# Side-chain changes in a nanobody against the molybdopterin synthase sulfur carrier subunit

The target was the bacterial molybdopterin synthase sulfur carrier subunit: MDVLYFAWVRERIGLPKERIETTAATVAELVEELKAREERYEAAFADLSALRVAVDQELTDFDAPLAGVREVAFFPPMTGG

The starting nanobody, numbered sequentially rather than by an antibody scheme, was: DVQLVESGGGLVQPGGSLRLSCVASGFTFSYSDYGWVRQAPGKGLEWVSYIYESGNTNYADSVEGRFAISRDNAKNTLYLQMNRLKPEDTAVYYCAKEYFNIFDGRLIYHPIAGQGTQVTVSS

In silico complex, binder last:
């Protein structure tokens, strides 16, 4: 699947997008996989209350399932968030 | 709508310098990061540099130490100072901005880029 980073999430990760092959069942599990990779990921995902997630462009929460998902995007709160 | 207009390209000898400019105009977005991408003849798009709202910058390995990105927020202008230019830097250079926002529970995102400016490094 593709993982996209916007705004300060992109800044901390250091790239706009990456292709990831994962067996994670939920967004939260994917986040734990990412955090285990390098310090920059741990730093970006340290406080999930500061983040929003969209699965296949639909705003959702971190327990959302990943089965069949093509794209996950992480970004900070924007409007009403 | 946001519009981006690049300028400052041209023909320069190896070892030379150019400064590219990109003037942004149009309506506001909640978050803005700006970057430069380039497309060499017969190749795909290559990311060159980003500058963030914080002032932090990132560079591709191929240009780090030679190129410097900056912005003037008062003039909505993005710059790319290119030094010690090499023939491999020959490309069309685009400034780019990522639009993204939430509308009706959906993330809408798309790149916004200008028409580009040609940089040719040749003796």
């Amino acid at each position: 699947m593709d993982v996209l980073y916007f705004a300060w999430v992109r800044e901390r990760i250091g790239l706009p997008k990456e292709r990831i092959e994962t067996t994670a069942a939920t967004v939260a599990e994917l986040v734990e996989e990412l955090k285990a990779r390098e310090e920059r990921y741990e730093a970006a995902f340290a406080d999930l209350s500061a983040l929003r997630v969209a699965v296949d462009q639909e705003l959702t929460d971190f327990d959302a399932p990943l089965a069949g998902v093509r794209e996950v995007a992480f970004f900070p709160p924007m409007t009403g968030g | 709508d946001v519009q981006l207009v690049e300028s400052g390209g041209g023909l320069v000898q190896p070892g030379g310098s150019l400064r590219l400019s990109c003037v942004a105009s149009g309506f506001t977005f909640s978050y803005s990061d700006y970057g430069w991408v380039r497309q060499a003849p017969g190749k795909g798009l290559e990311w060159v540099s980003y500058i963030y709202e914080s002032g932090n910058t990132n560079y591709a390995d191929s240009v780090e130490g030679r190129f410097a990105i900056s912005r003037d927020n008062a003039k909505n202008t993005l710059y790319l100072q290119m030094n010690r230019l090499k023939p491999e830097d020959t490309a069309v250079y685009y400034c780019a901005k990522e639009y993204f926002n939430i509308f009706d529970g959906r993330l809408i995102y798309h790149p916004i880029a200008g028409q580009g400016t040609q940089v040719t490094v040749s003796s």

Every structure and effect reported here came from computational prediction, and none was measured.

## 1. N58->L and N101->G

Binder N58 only grazed target E11 and G14, while binder N101 rested against target M78. For this pair, the predicted binding verdict was strongly unfavorable. The variant had no reliable docked arrangement, so the starting design stayed the reference. Glycine may have removed the M78 contact and loosened the loop, although a leucine near charged E11 could also have contributed.

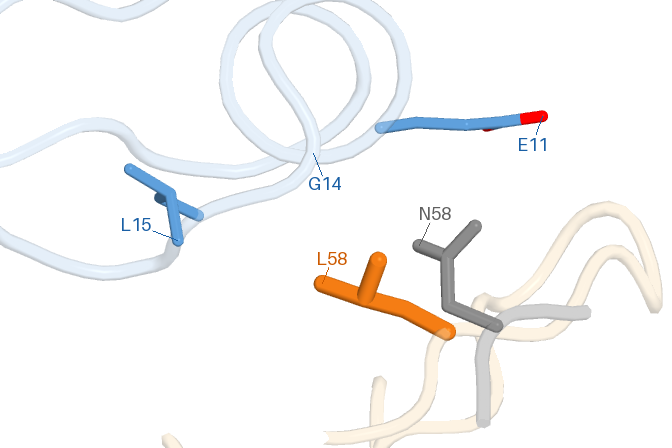
N58->L beside target E11, G14 and L15, with the old side chain in gray, the new one in orange and target residues in blue. Here and below, any dashes link polar atoms that lie close in one sampled model; the text goes by what most predictions agree on, which may be fewer bonds.

## 2. Y50->E and F100->W

Binder Y50 lay against target P16, and binder F100 against target F6, A7 and M78. Predicted engagement of the target intensified, and this design became the reference.

E50 formed a salt bridge with target R10, while W100 covered target F6, F75, P76 and M78. Binder N58 also gained a hydrogen bond to the target's E11 backbone, and binder L107 reached target F6. An acid facing arginine and a broader ring on a nonpolar patch were both plausible gains, but their shares could not be separated.

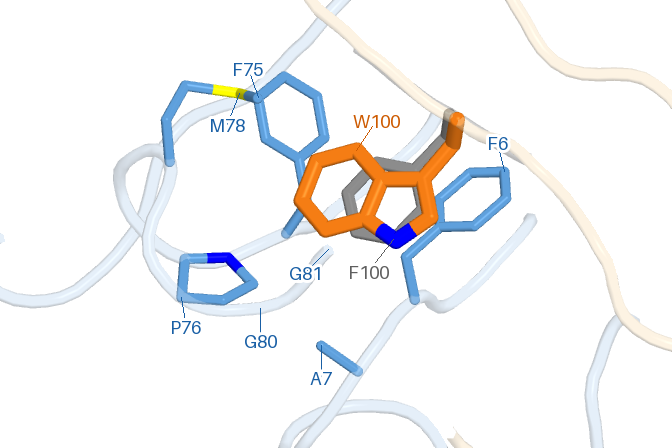
F100->W among target F6, A7, F75, P76 and M78.

## 3. E98->Q and G105->H

Binder E98 touched target F6 and paired with target R10, and binder G105 made a backbone-to-backbone hydrogen bond with target L59. Assessed with both changes, the binder was predicted to fall far short of the reference. It could not be placed confidently on the target. Glutamine lacks the charge for a salt bridge, and histidine may have crowded a spot where glycine let the backbones approach.

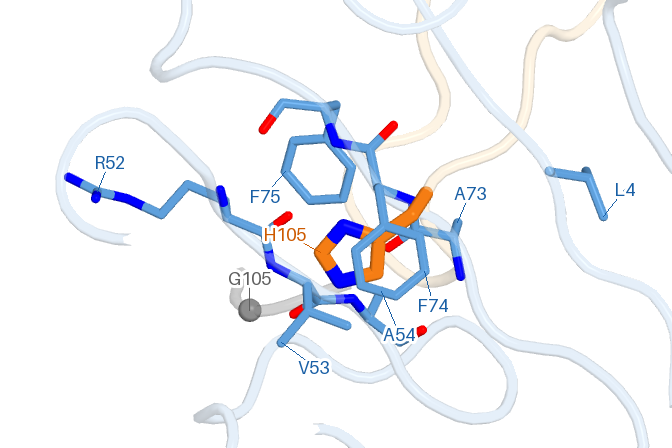
G105->H laid onto the reference pose, near target R52, V53, A54 and F75.

## 4. E50->Y and W100->Y

Binder E50 held the salt bridge to target R10, and binder W100 sat on target F6, F75, P76 and M78. The computed effect of the two tyrosines on binding was detrimental.

Y50 touched target P16 and R10 but offered the arginine a hydrogen bond in place of a charge pair. Y100 kept the tryptophan's partners and hydrogen-bonded to the P76 backbone. Binder I102 picked up target L59, while the bond from binder N58 to E11 and the contact from binder L107 to F6 disappeared. The new contacts apparently did not repay the loss of the acid, the larger ring, or both.

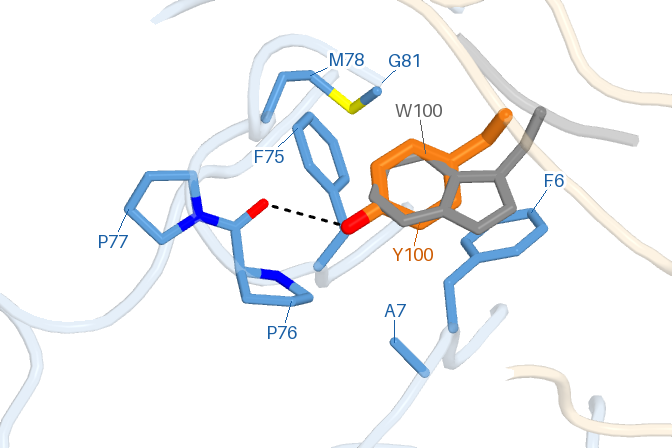
W100->Y with target F6, F75, P76 and M78.

## 5. D33->V and N56->R

Binder D33 was at the fringe of target A7, whereas binder N56 leaned on target E11 and hydrogen-bonded to it. The binder carrying these changes was predicted to bind much less well than the reference. No dependable complex emerged. Arginine might seem a natural partner for glutamate, but it may have been too long for a space that asparagine already spanned. The valine could also have been responsible.

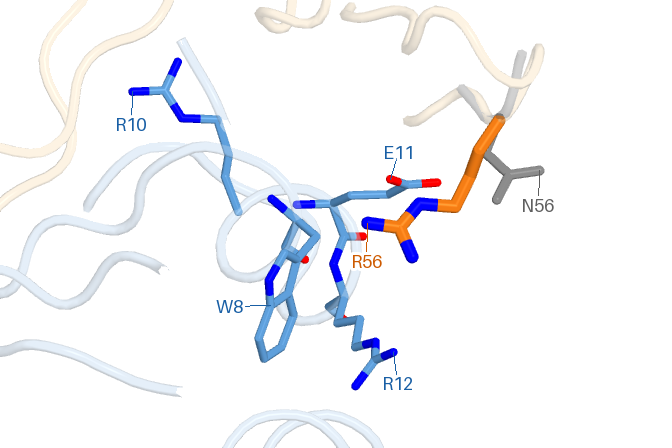
N56->R overlaid on the reference pose beside target W8, R10, E11 and R12.

## 6. E98->D and L107->V

Binder E98 contacted target F6 and R10. Binder L107 nestled among target F6, A54, Q57 and F75, with its backbone hydrogen-bonded to Q57. Here the modelled binding verdict was heavily unfavorable, and the binder's position was unresolved. Both changes preserved chemical class while shortening the side chain, which suggested that reach mattered at one or both sites.

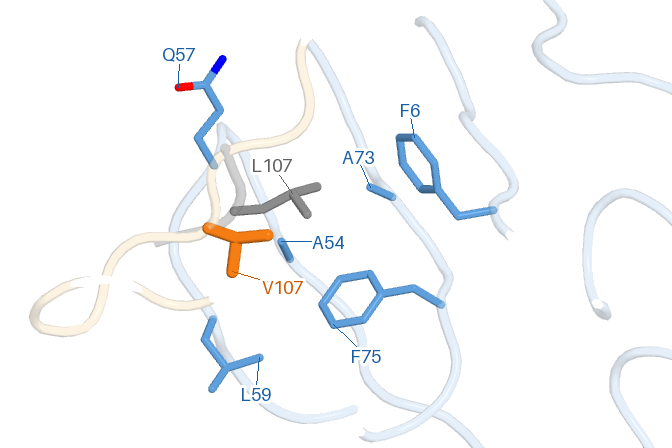
L107->V amid target F6, A54, Q57 and F75.

## 7. E98->L, N101->D and L107->F

On the binder, E98 met target F6 and R10, N101 now only brushed target M78, and L107 sat between target F6, A54, Q57 and F75. Predicted engagement by this variant waned sharply. With no trustworthy pose, the cause stayed open. Leucine gave up the charge facing R10, phenylalanine may have overfilled the space at 107, and aspartate brought a charge near nonpolar M78.

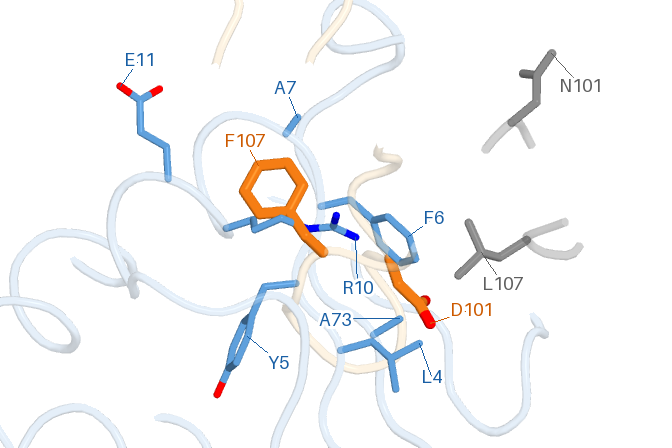
L107->F and N101->D superimposed on the reference pose, with target L4, F6, A7 and R10.

## 8. Y52->P and Y109->P

Binder Y52 lay along target R10 and E11. Binder Y109 touched target L4, F6, Q57 and E71, hydrogen-bonding to the last. On assessment, this design greatly underperformed the reference in predicted binding and yielded no credible complex. Each proline removed an aromatic contact surface and a backbone NH, so both packing and local backbone structure may have suffered.

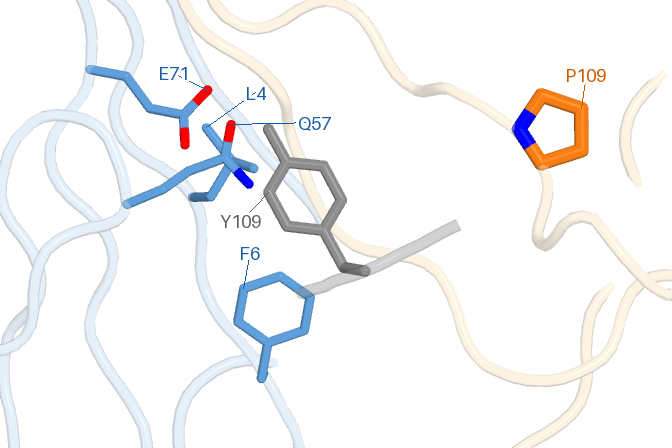
Y109->P laid onto the reference pose beside target L4, F6, Q57 and E71.

## 9. Y52->H and G105->A

Binder Y52 covered target R10 and E11, and the backbone of binder G105 bonded to that of target L59. The expected effect on binding was severely detrimental, with the docking left uncertain. Histidine's smaller, more polar ring may have covered those side chains poorly. Even a methyl group at 105 might also have disturbed a conformation suited to glycine.

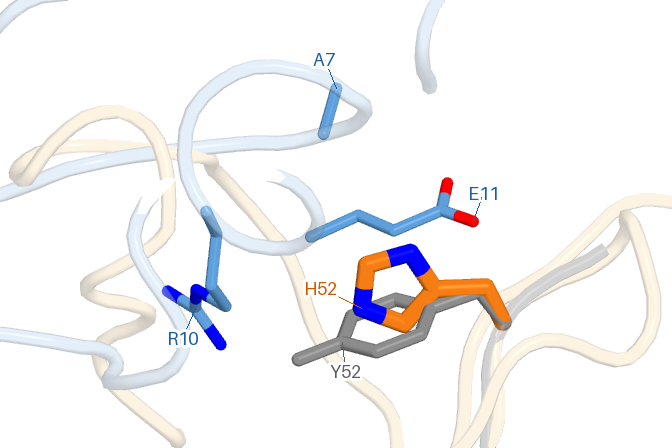
Y52->H placed on the reference pose, near target A7, R10 and E11.

## 10. Y31->F and E50->Q

Binder Y31 had no consistent target contact, while binder E50 paired with target R10. With these changes, the binder underperformed the reference in modelled binding.

F31 merely grazed target A7, and Q50 found no stable partner. Binder W47 lost target P16, binder Y52 lost target R10, and binder N58 lost its bond to target E11. Since glutamine is about the size of glutamate, the missing charge was the likelier cause, though it was not tested alone.

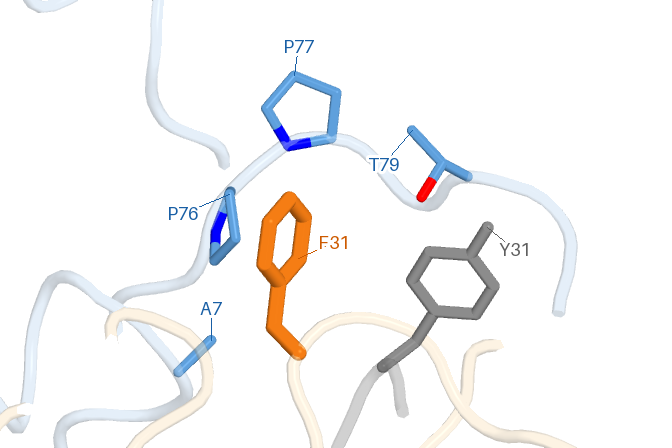
Y31->F near target A7, P76, P77 and T79, with the old binder laid onto the new pose.

## 11. N58->L, W100->Y and Y109->T

Binder N58 bonded to the target's E11 backbone and touched its G14. Binder W100 covered the patch around target F75, and binder Y109 spanned target L4, F6, Q57 and E71. Taking the three together, the computed binding verdict was strongly unfavorable. No pose was reliable enough to read. Leucine cannot make asparagine's side-chain hydrogen bond, and threonine probably lacked tyrosine's reach, so several contacts may have weakened at once.

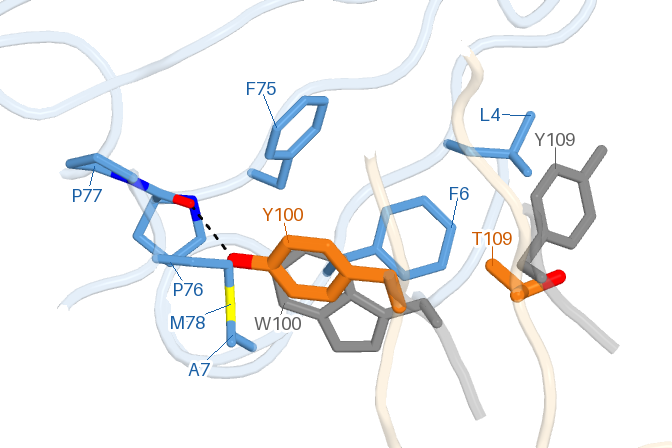
W100->Y and Y109->T with target L4, F6, F75, P76 and M78.

## 12. Y31->D, I102->V and F103->E

Of these binder residues, only I102 had a consistent partner, target F75. Modelled engagement of the target intensified, and all three changes were carried into the new reference.

V102 kept the F75 contact, while D31 and E103 made no lasting contacts. Binder W47 gained target L15, and binder W100 gained target A7. The contacts did not clearly explain the improvement. Replacing unengaged aromatics with acids may have suited solvent-facing positions or let the loops settle differently.

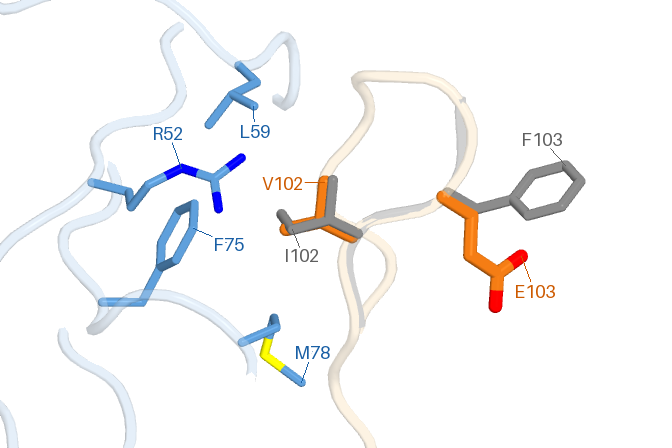
I102->V and F103->E near target R52, L59, F75 and M78.

## 13. Y52->N and N56->S

Binder Y52 rested on target R10 and E11, and binder N56 hydrogen-bonded to E11. Assessed against the reference, this binder was predicted to perform far worse. Neither smaller residue held a target contact. Binder E50 also lost its salt bridge to R10, and binder W47 left target L15 and P16, suggesting that one or both of the original side chains supported this whole side of the interface.

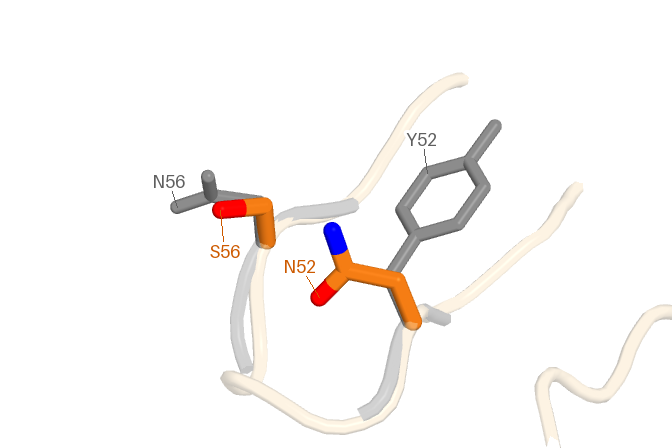
Y52->N and N56->S, with the old binder laid onto the new pose and no target residue close enough to draw.

## 14. E50->D and Y52->H

Binder E50 and Y52 both met target R10, one by charge and the other by packing, and Y52 also touched target E11. The predicted effect on binding was highly detrimental, and the complex could not be modelled with confidence. The shorter acid might have missed R10, or histidine might have replaced tyrosine poorly. This design alone could not distinguish the two.

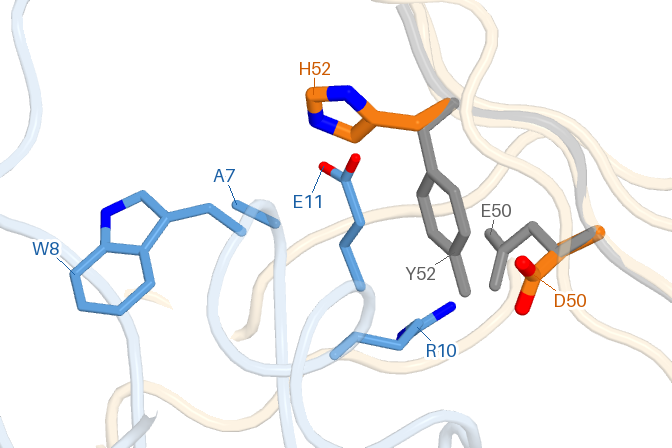
Y52->H and E50->D overlaid on the reference pose, with target A7, W8, R10 and E11.

## 15. Y52->F, W100->Y and Y109->P

On the binder, Y52 touched target R10 and E11, W100 covered target F6, A7, F75, P76 and M78, and Y109 reached target L4, F6, Q57 and E71. The binder carrying all three changes trailed the reference by a wide margin in predicted binding.

F52 kept both partners. Y100 touched target F6, F75 and T79 and bonded to the P76 backbone, but gave up A7 and M78. P109 had no steady partner, and binder L107 lost a backbone hydrogen bond to Q57. The damage therefore seemed to lie at 109 or 100.

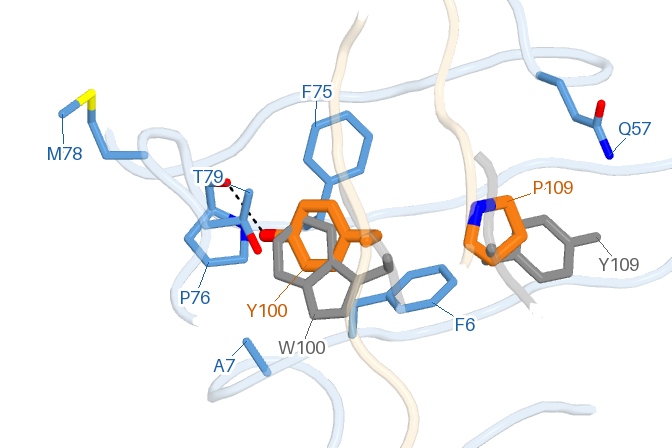
W100->Y and Y109->P beside target F6, Q57, F75, P76 and T79.

## 16. E50->D and Y52->F

Binder E50 was salt-bridged to target R10, with binder Y52 lying against R10 and E11. For this combination, the predicted binding verdict was favorable, and it became the reference.

D50 kept the salt bridge and F52 kept the packing, although binder E98 lost its own bridge to R10. This design differed from design 14 only at position 52, so phenylalanine was clearly preferred to histidine alongside D50. The site appeared to want a nonpolar six-membered ring, with tyrosine's hydroxyl dispensable.

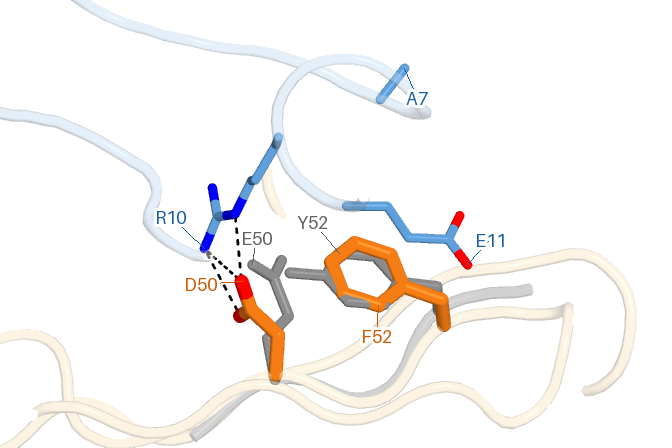
Y52->F and E50->D with target A7, R10 and E11.

## 17. F52->W and L107->I

Binder F52 lay on target R10 and E11, and binder L107 fitted among target F6, A54, Q57 and F75. Computed engagement waned steeply, leaving no convincing docked structure. Both replacements were still hydrophobic, which pointed to shape. The indole may have been too large, or isoleucine's branch near the backbone may have disturbed the pairing with Q57.

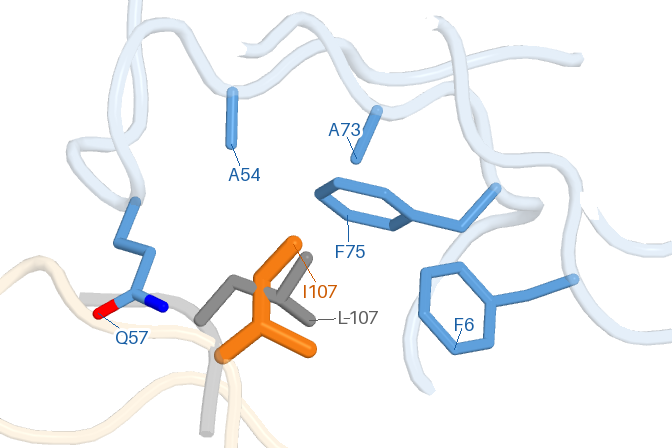
L107->I among target F6, A54, Q57, A73 and F75.

## 18. I108->R and Y109->P

Binder I108 only skimmed target Q57, while binder Y109 contacted target L4, F6 and Q57 and hydrogen-bonded to E71. Once assessed, this binder was expected to underperform the reference badly, and its placement was uncertain. Every design with P109 fared far worse, making the proline the stronger suspect without clearing the arginine.

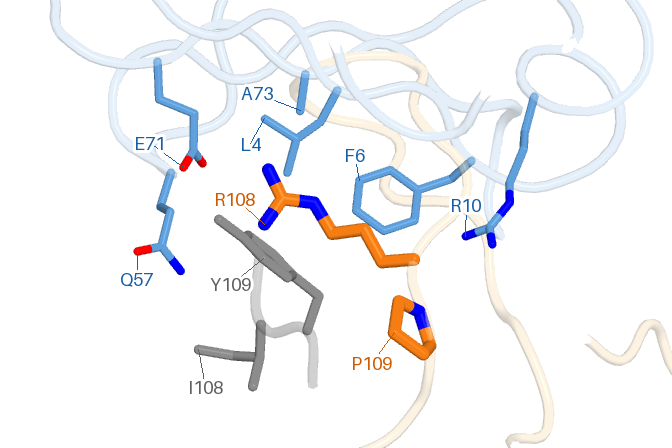
Y109->P and I108->R superimposed on the reference pose, near target L4, F6, Q57 and E71.

## 19. E98->Q and V102->A

Binder E98 now touched only target F6, and binder V102 touched target F75. The modelled effect on binding was strongly detrimental, and no secure pose was found. Alanine may have been too short to reach F75. The charge at 98 may also have mattered near target R10 even without a direct salt bridge.

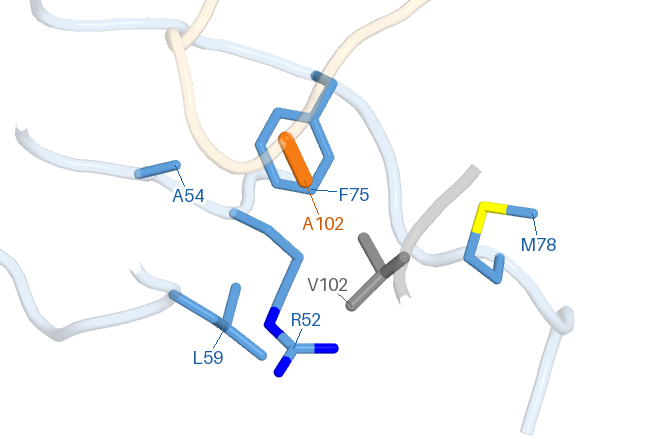
V102->A laid onto the reference pose, with target A54, L59, F75 and M78.

## What this target wants from a binder

The best overall was design 16, which ranked far above the start in predicted binding and had a confidently modelled interface. It carried Y31->D, Y50->D, Y52->F, F100->W, I102->V and F103->E.

Its sequence was: DVQLVESGGGLVQPGGSLRLSCVASGFTFSDSDYGWVRQAPGKGLEWVSDIFESGNTNYADSVEGRFAISRDNAKNTLYLQMNRLKPEDTAVYYCAKEYWNVEDGRLIYHPIAGQGTQVTVSS

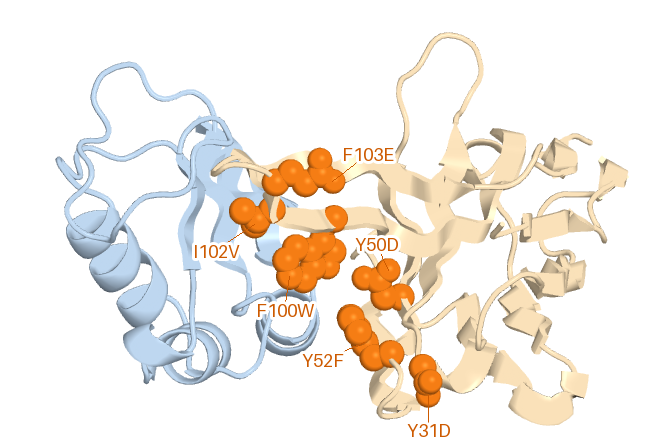
The whole final complex, with the target in pale blue, the binder in pale orange and side chains that differ from the start as orange spheres.

Around target R10 and E11, the predictions favored an acid at binder position 50 and phenylalanine or tyrosine at 52. Short polar side chains at binder S54, N56 and N58 supplied hydrogen bonds to E11, while binder W47 covered target L15 and P16.

Across the target's nonpolar surface around F6 and F75, they favored tryptophan at binder position 100, valine or isoleucine at 102, leucine at 107 and tyrosine at 109, with glutamate retained at 98. The backbones of binder G105 and L107 bonded to target L59 and Q57, and Y109 bonded to target E71. Acids were accommodated at binder positions 31 and 103, outside the steady contacts.

The predictions disfavored designs that neutralized binder position 50 or 98, added a side chain at 105, put proline in place of a contacting ring, or reshaped 52, 56, 58, 98 or 107 beyond those preferences. Because changes came in groups, most single-position preferences remained inferences, but even conservative swaps often accompanied large predicted losses.